Mutations in an antibody Fv directed at a Streptomyces core-binding domain protein

The target, from a Streptomyces core-binding (CB) domain-containing protein, has the sequence: MIADPHRPLPDDAYASAPTICQELCLIAEATDSRPSDVSKDREFRLRKAALLDRVALRELAHGDARAAADADEAATVAAEWLIEYDIRHRGLSRKGQDLVLSEDYRNYVRTEYLAWIRSQAA

The starting antibody Fv is: VH: QVQLVQSGAEVKKPGESVKVSCKASGYTFDNQYIHWVRQAPGQGLEWMGWINVSYGVTQYNEKFKGRVTITADKSTSTAYMELSSLRSEDTAVYYCARLRILNSYWGQGTTVTVSS VL: DIQMTQSPSSLSASVGDRVTITCKASQNVEDNLAWYQQKPGKAPKLLISSGDTLQSGVPSRFSGSGSGTDFTLTISSLQPEDFATYFCQQYESMPLTFGQGTKVEIK

A model of the two together, with the target as the first chain:
Amino acid sequence: MIADPHRPLPDDAYASAPTICQELCLIAEATDSRPSDVSKDREFRLRKAALLDRVALRELAHGDARAAADADEAATVAAEWLIEYDIRHRGLSRKGQDLVLSEDYRNYVRTEYLAWIRSQAA
Amino acid sequence: QVQLVQSGAEVKKPGESVKVSCKASGYTFDNQYIHWVRQAPGQGLEWMGWINVSYGVTQYNEKFKGRVTITADKSTSTAYMELSSLRSEDTAVYYCARLRILNSYWGQGTTVTVSS
Amino acid sequence: DIQMTQSPSSLSASVGDRVTITCKASQNVEDNLAWYQQKPGKAPKLLISSGDTLQSGVPSRFSGSGSGTDFTLTISSLQPEDFATYFCQQYESMPLTFGQGTKVEIK
């Protein structure tokens, strides 16, 4: 199977991510400490969207239909939250047909997360 | 392009049921939430419920408790809303919609008239 | 359920006028507020999400402001195509609820 570089597989996008448990703790701690600051932080939005995408993928594999649907919705909302930020602050086009379906939103998160991880290694 | 096409107008008598269809095209039907919203003549919009078409999971407005059923058929990319025990106050235009923060798509509406 | 109350219920205005419509939620909805435009016989069209975020293809004369319980839709210079009914809608909690609408008519 040939990987599409504009649509990284979840396993590839998240290969270097902390465990879900570790990231849940870090996100919760940051939210409790500085709730208004984290809502304005692009990095926080990106990490939360990536975390919820990973949770949704896990629930699809292992959870019941209600749990999977709830996790899928949470992941989609977090992805939209990141995209809305990037539309407002980073010039992302709202007219792009590449942001039409929820899977397009989730792929945006995976692409941005992979780019962010690579930028941390530099 | 995303498109939602609904079934045609219906005339019903009190006590009957109506089932409205909503065919989606221009995208993969999976991983989509389809909402149902109605609008009585000269009135505002009222949310009836939604379905996650990937998992078959639904949620309904308690106002319609027990009278509304929302289903989906992935093989035909079609969602359905059935309203039972119709009353004259159920006369309205019924819309299916994909409602998201970044965009929304609405069907053209299906007029349901309930009269004796 | 979160009640959404719009003001005014109708208004008459001329082309070029500045129009302001308000929407009040019975509970805090944070920024989870949308504005729709609806013309007779047509489905609603999303104008603004998140209280202030303009949708693609919507003219810049439309703007939204507010958070929490009090929200405002403004049309800075009314055009002939803007004569319609406008609805606010909260999506903080289910059930989704809409304002009763504001009809903008030609004077």

The site is largely helical. In the starting design, CDR-H2 lies against target Leu60 and the stretch from Ala65 to Asp72, while CDR-H3 meets the acidic residues Glu73, Glu80 and Glu84, along with Ile83 and Tyr105. CDR-L2 reaches target Glu84, Arg88 and Arg94, and CDR-H1 touches Leu101 and Ser102.

The structures and outcomes described here are computed, and no affinity has been measured. Numbering is sequential along each chain. Antibody residues are marked VH or VL, and unmarked residues belong to the target.

1. Scoring of VH Tyr33→Met, in CDR-H1, predicts it to be about level with the starting design. The tyrosine hydrogen-bonds to the Ala69 backbone and packs against Glu73, whereas methionine, lacking a hydroxyl, only grazes Glu73. A backbone hydrogen bond appears between VH Leu102 and Glu80. The tyrosine's contacts seem dispensable, but the mutation is not kept.

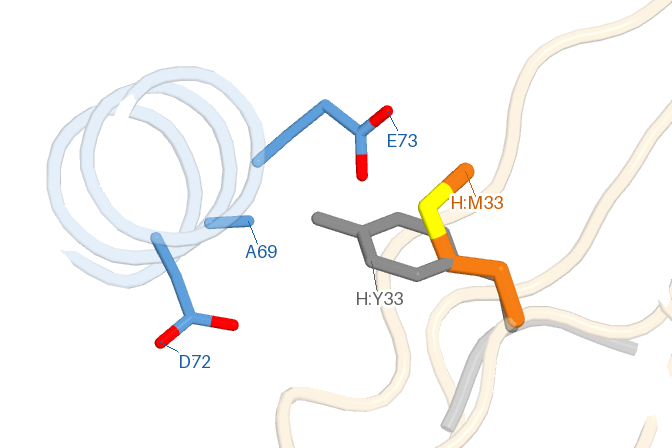
VH Tyr33→Met beside target Ala69, Asp72 and Glu73, with the old side chain in gray, the new one in orange and target residues in blue. These views use one predicted model apiece and draw its polar contacts as dashes; the text goes by what most predictions agree on, which may be fewer bonds.

2. With VH Arg100→Gln in CDR-H3 and VL Leu54→Asn in CDR-L2, predicted binding comes out weaker than for the starting design. The arginine forms salt bridges with Glu73 and Glu80, while neutral glutamine only brushes Glu80 and Tyr105. The backbone hydrogen bond from VL position 54 to Arg94 disappears, as does that from VH Asn31 to Ser102, although VH Leu102 again bonds to Glu80. Either mutation could be responsible, and both are dropped.

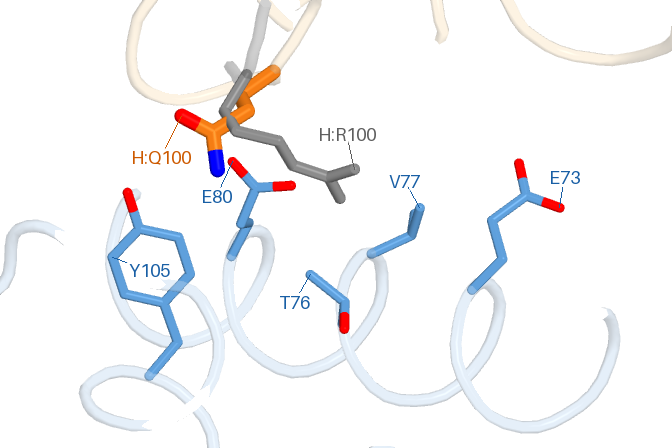
VH Arg100→Gln with target Glu73, Thr76, Val77, Glu80 and Tyr105.

3. For VH Tyr33→Ser, in CDR-H1, the predicted consequence is a gain over the starting design. Serine gives up the tyrosine's contacts with Ala69 and Glu73 and makes no steady ones of its own. VH Trp50 now packs against Glu73, and the VH Asn31 bond to Ser102 is lost. The bond between VH Leu102 and Glu80 also forms, but it appears in both earlier variants without a gain. A small side chain may let its neighbors settle against the helix in a way that tyrosine and methionine do not. This variant becomes the best design so far.

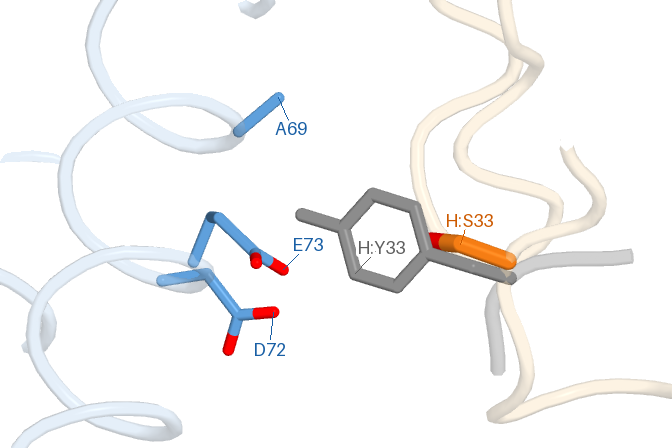
VH Tyr33→Ser with target Ala69, Asp72 and Glu73.

4. The prediction places VH Gln32→Phe, in CDR-H1, roughly level with the best design so far. Glutamine has no steady contact, whereas the phenyl ring rests against Glu103, and VH Arg98 gains a salt bridge to the same residue. These additions at the edge of the site bring no evident benefit, and the glutamine stays.

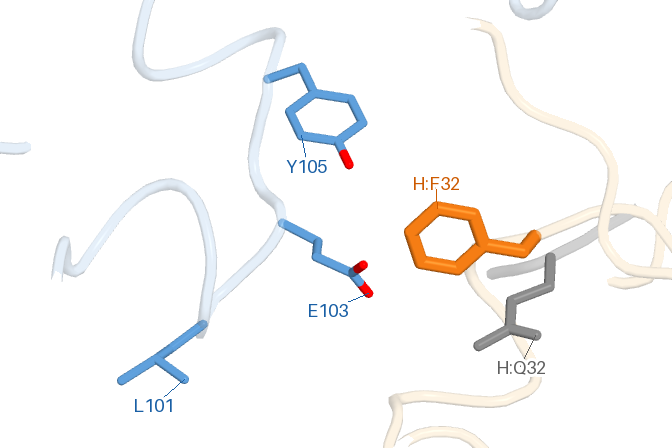
VH Gln32→Phe with target Leu101, Glu103 and Tyr105.

5. With VL Glu30→Leu in CDR-L1 and VL Asp52→Ser in CDR-L2, binding is expected to be weaker than for the best design so far. The glutamate's salt bridge to Lys48 gives way to a glancing contact between leucine and Thr31. The backbone hydrogen bond from VL Asp52 to Arg88 is lost, and serine scarcely reaches that residue. Removing two negative charges near basic target residues may be the cost, though their shares cannot be separated. The pair is discarded.

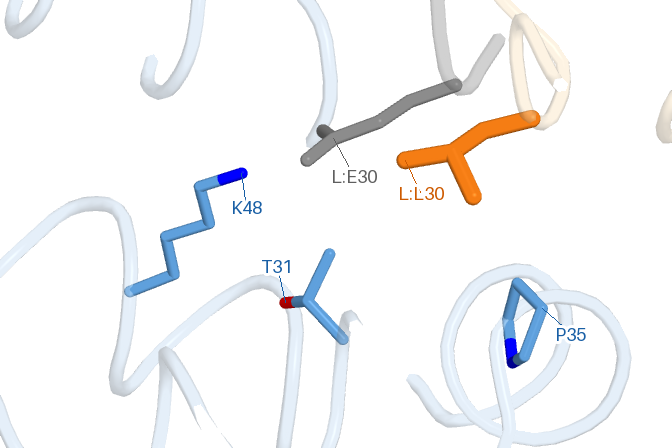
VL Glu30→Leu with target Thr31, Pro35 and Lys48.

6. VL Glu30→His, in CDR-L1, makes little predicted difference relative to the best design so far. The Lys48 salt bridge is lost and histidine finds no steady partner, while VH Arg98 gains a hydrogen bond to the Val100 backbone. The salt bridge thus appears expendable, which shifts suspicion in variant 5 toward VL Asp52→Ser, although histidine and leucine need not behave alike. The mutation is not adopted.

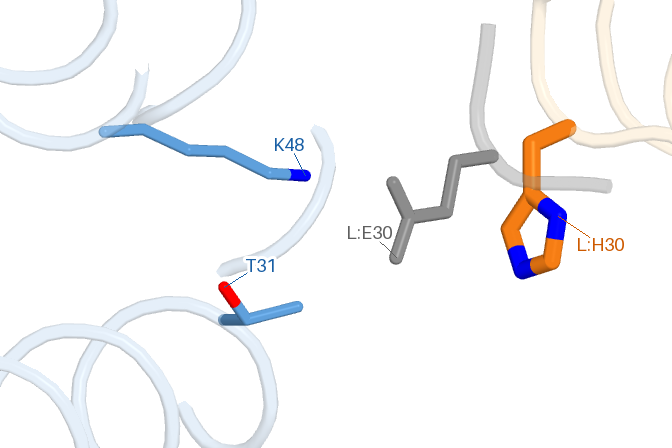
VL Glu30→His with target Thr31 and Lys48.

7. Scoring of VH Val57→Ala in CDR-H2 with VL Tyr91→Phe in CDR-L3 puts predicted binding below that of the best design so far. The branched valine packs against Ala65, Arg66 and Ala69, while the shorter alanine only skims the last two. VL Tyr91 has a slight contact with Val77 that phenylalanine lacks, and VL Gln55 gains a hydrogen bond to Arg94. Poorer coverage of the alanine-rich helix is a plausible cause, but the missing tyrosine hydroxyl may also matter. Neither mutation is kept.

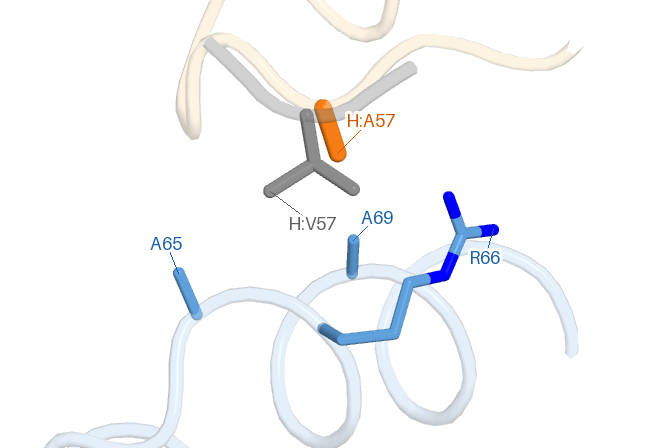
VH Val57→Ala with target Ala65, Arg66 and Ala69.

8. With VH Asn103→Ser, in CDR-H3, modelled binding is about equal to that of the best design so far. In that design the asparagine lies only lightly against Val100 and Tyr105, and the shorter serine has no steady contact. There seems to be little to lose in this polar exchange, and it is not carried forward.

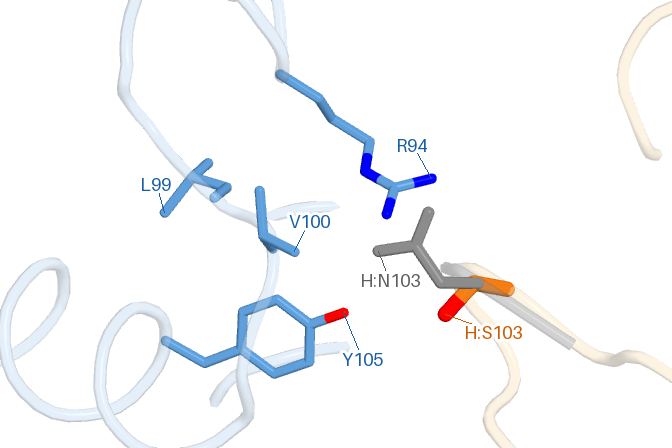
VH Asn103→Ser with target Arg94, Leu99, Val100 and Tyr105.

9. For VH Leu102→Tyr in CDR-H3 with VL Thr53→Arg in CDR-L2, the predicted consequence is a large loss against the best design so far. The leucine packs among Glu80, Ile83 and Tyr105, and its backbone hydrogen-bonds to Glu80 and Arg94. The threonine rests on Glu84. The variant cannot be placed reliably on the target, so its new contacts are unknown. Tyrosine may be too large for the leucine's niche, or arginine may crowd the interface and repel nearby Arg88. Both are rejected.

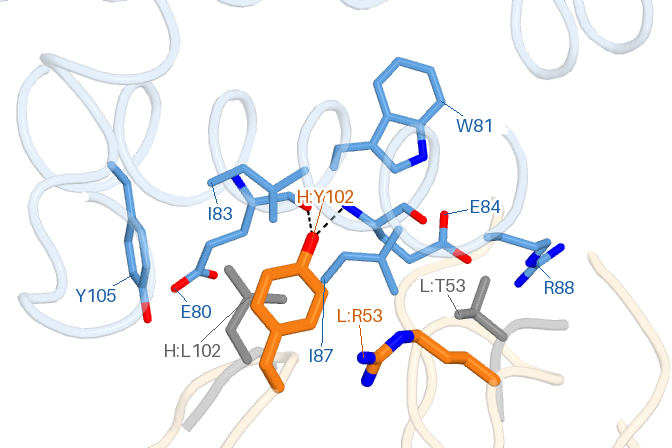
VH Leu102→Tyr and VL Thr53→Arg with target Glu80, Trp81, Ile83, Glu84, Ile87, Arg88 and Tyr105.

10. The prediction places VH Arg98→Thr, in CDR-H3, below the best design so far. Neither side chain has a steady target contact in this comparison, and VH Tyr27 gains packing against Leu101, so the contacts do not explain the result. The arginine may support the loop's shape or supply useful positive charge near an acidic surface. It is retained.

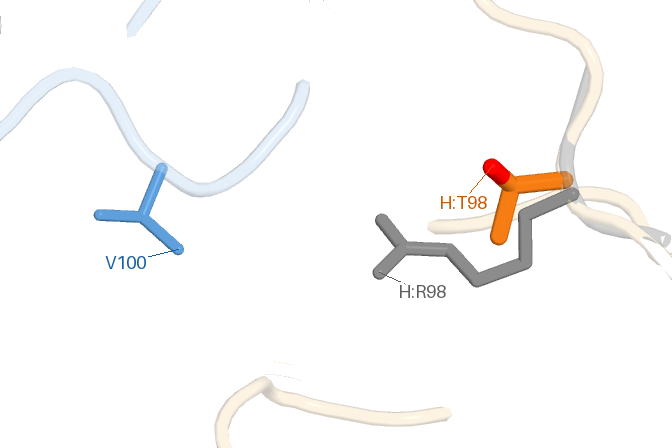
VH Arg98→Thr with target Val100.

11. With VH Gln59→Asp in CDR-H2 and VL Ser49→Tyr in the framework, predicted binding comes out weaker than for the best design so far. Where glutamine only grazes Arg66, aspartate forms a salt bridge, but it also sits near the like charge of Asp70. Tyrosine replaces the serine's hydrogen bond to Glu84 with packing, and VL Ser50 and VL Thr53 lose their hydrogen bond and packing, respectively, with that glutamate. The bulky ring may disrupt this polar cluster, and charge repulsion may offset the new salt bridge. The pair is set aside with the cause unresolved.

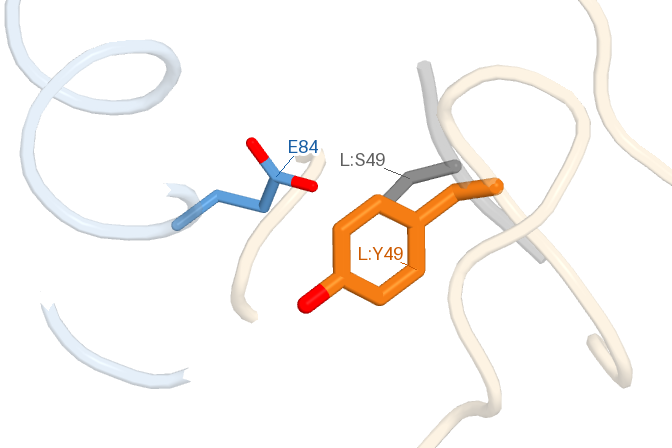
VL Ser49→Tyr with target Glu84.

12. VH Asp30→Thr, in CDR-H1, has no clear predicted effect on complex formation relative to the best design so far. Neither residue contacts the target steadily. VH Gln32 gains packing against Glu103 and VH Arg98 forms a salt bridge to it, but as in variant 4, engaging this glutamate appears to add little. The aspartate stays.

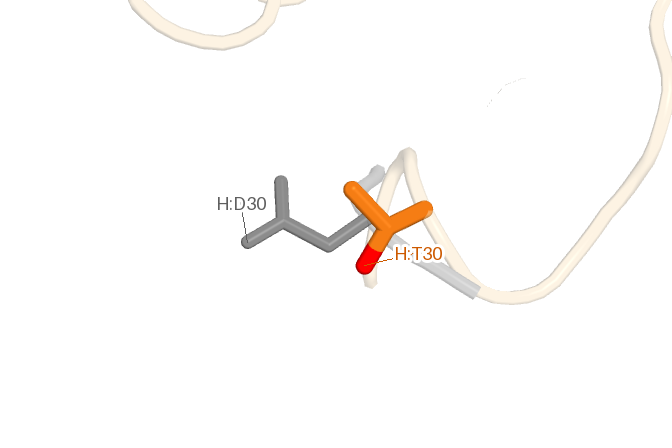
VH Asp30→Thr, with no target residue close enough to be drawn.

13. Scoring of VL Glu30→Leu with VL Asn32→Leu, both in CDR-L1, puts predicted binding far above that of the best design so far. VL Leu30 trades the Lys48 salt bridge for packing against Thr31, Pro35 and Trp81. VL Leu32 also packs against Trp81, where asparagine only brushes Val77. New hydrogen bonds link VL Asn28 to the Thr31 backbone, the VL Asp31 backbone to Ser39, and VH Ser33 to Glu73.

Leucine suits the nonpolar rings of proline and tryptophan, and covering them probably seats the loop more closely. VL Leu30 makes no such packing in variant 5, so it may depend on VL Leu32 or on keeping VL Asp52. Neither leucine is tested alone, and the credit belongs to the pair. Both are carried forward in the new best design so far.

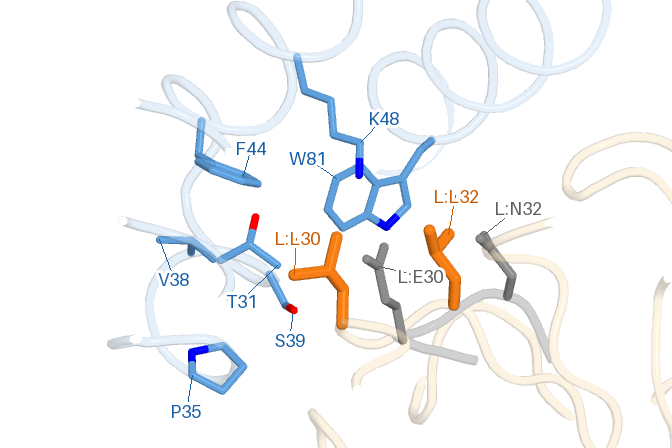
VL Glu30→Leu and VL Asn32→Leu with target Thr31, Pro35, Val38, Ser39, Phe44, Lys48 and Trp81.

14. With VH Trp50→Asn in CDR-H2 and VH Arg100→Asn in CDR-H3, computed binding is about equal to that of the best design so far. The tryptophan's packing against Glu73 disappears. VH Asn100 loses the arginine's salt bridges to Glu73 and Glu80 and its packing on Thr76, but still packs against Glu80 and hydrogen-bonds to it. The VH Ile101 backbone bond to Glu80 is also lost. Neither large side chain seems essential in this background, perhaps because CDR-L1 now carries more of the interface. This also cautions against blaming variant 2 on the lost charge alone. The mutations are not adopted.

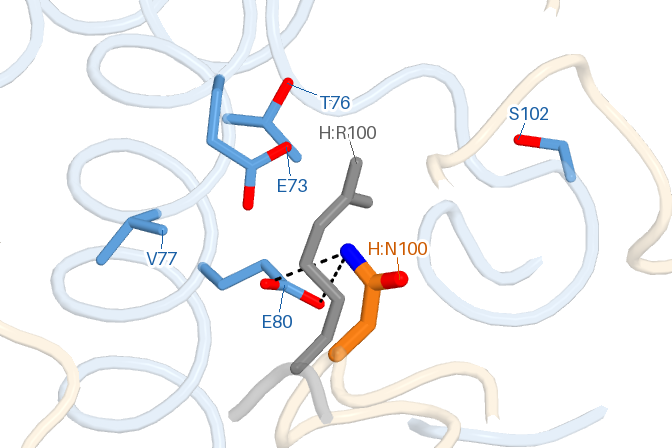
VH Arg100→Asn with target Glu73, Thr76, Val77, Glu80 and Ser102.

The best design overall is variant 13, which carries VH Tyr33→Ser, VL Glu30→Leu and VL Asn32→Leu. Its interface is modelled with confidence, and it is predicted to bind far better than the starting design.

Its sequence is: VH: QVQLVQSGAEVKKPGESVKVSCKASGYTFDNQSIHWVRQAPGQGLEWMGWINVSYGVTQYNEKFKGRVTITADKSTSTAYMELSSLRSEDTAVYYCARLRILNSYWGQGTTVTVSS VL: DIQMTQSPSSLSASVGDRVTITCKASQNVLDLLAWYQQKPGKAPKLLISSGDTLQSGVPSRFSGSGSGTDFTLTISSLQPEDFATYFCQQYESMPLTFGQGTKVEIK

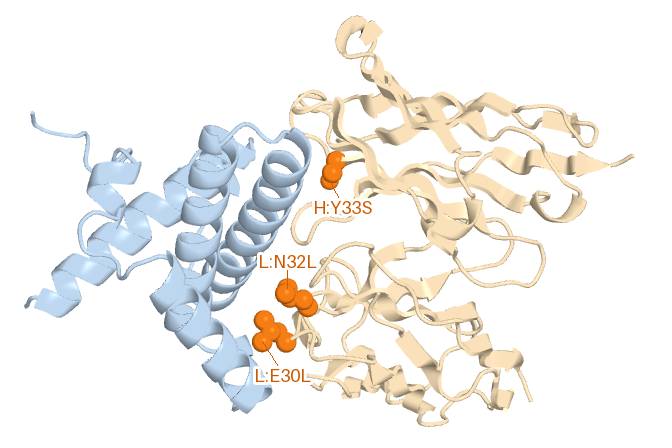
The final complex, with the target in pale blue, the antibody in pale orange and side chains that differ from the start as orange spheres.

The predictions favor a binder that combines nonpolar packing with polar contacts along the target's helices. The largest gain comes from leucines at VL 30 and 32 together, covering Trp81 and the neighboring Thr31 and Pro35. Around them, VL Asp31 forms salt bridges with Lys40 and Arg45, VL Asp52 with Lys40 and Arg88, and VL Glu92 with Lys48. On VH, small serine is preferred to tyrosine or methionine at position 33, and arginine to threonine at position 98.

On less direct evidence, the predictions favor keeping VH Ile101 and VH Leu102 against the helix from Glu80 to Glu84, VH Tyr55 and VH Val57 over the alanine-rich stretch, and small hydroxyl side chains at VL 49, 50 and 53 around Glu84. VH 100 reaches Glu80 as either arginine or asparagine, while the substitutions tried at VH 30, 32 and 103 change little.

The changes to avoid, most of them tested only in pairs, are added bulk at VH 102, VL 49 or VL 53, a smaller side chain at VH 57, loss of the acid at VL 52, and a new acid near target Asp70.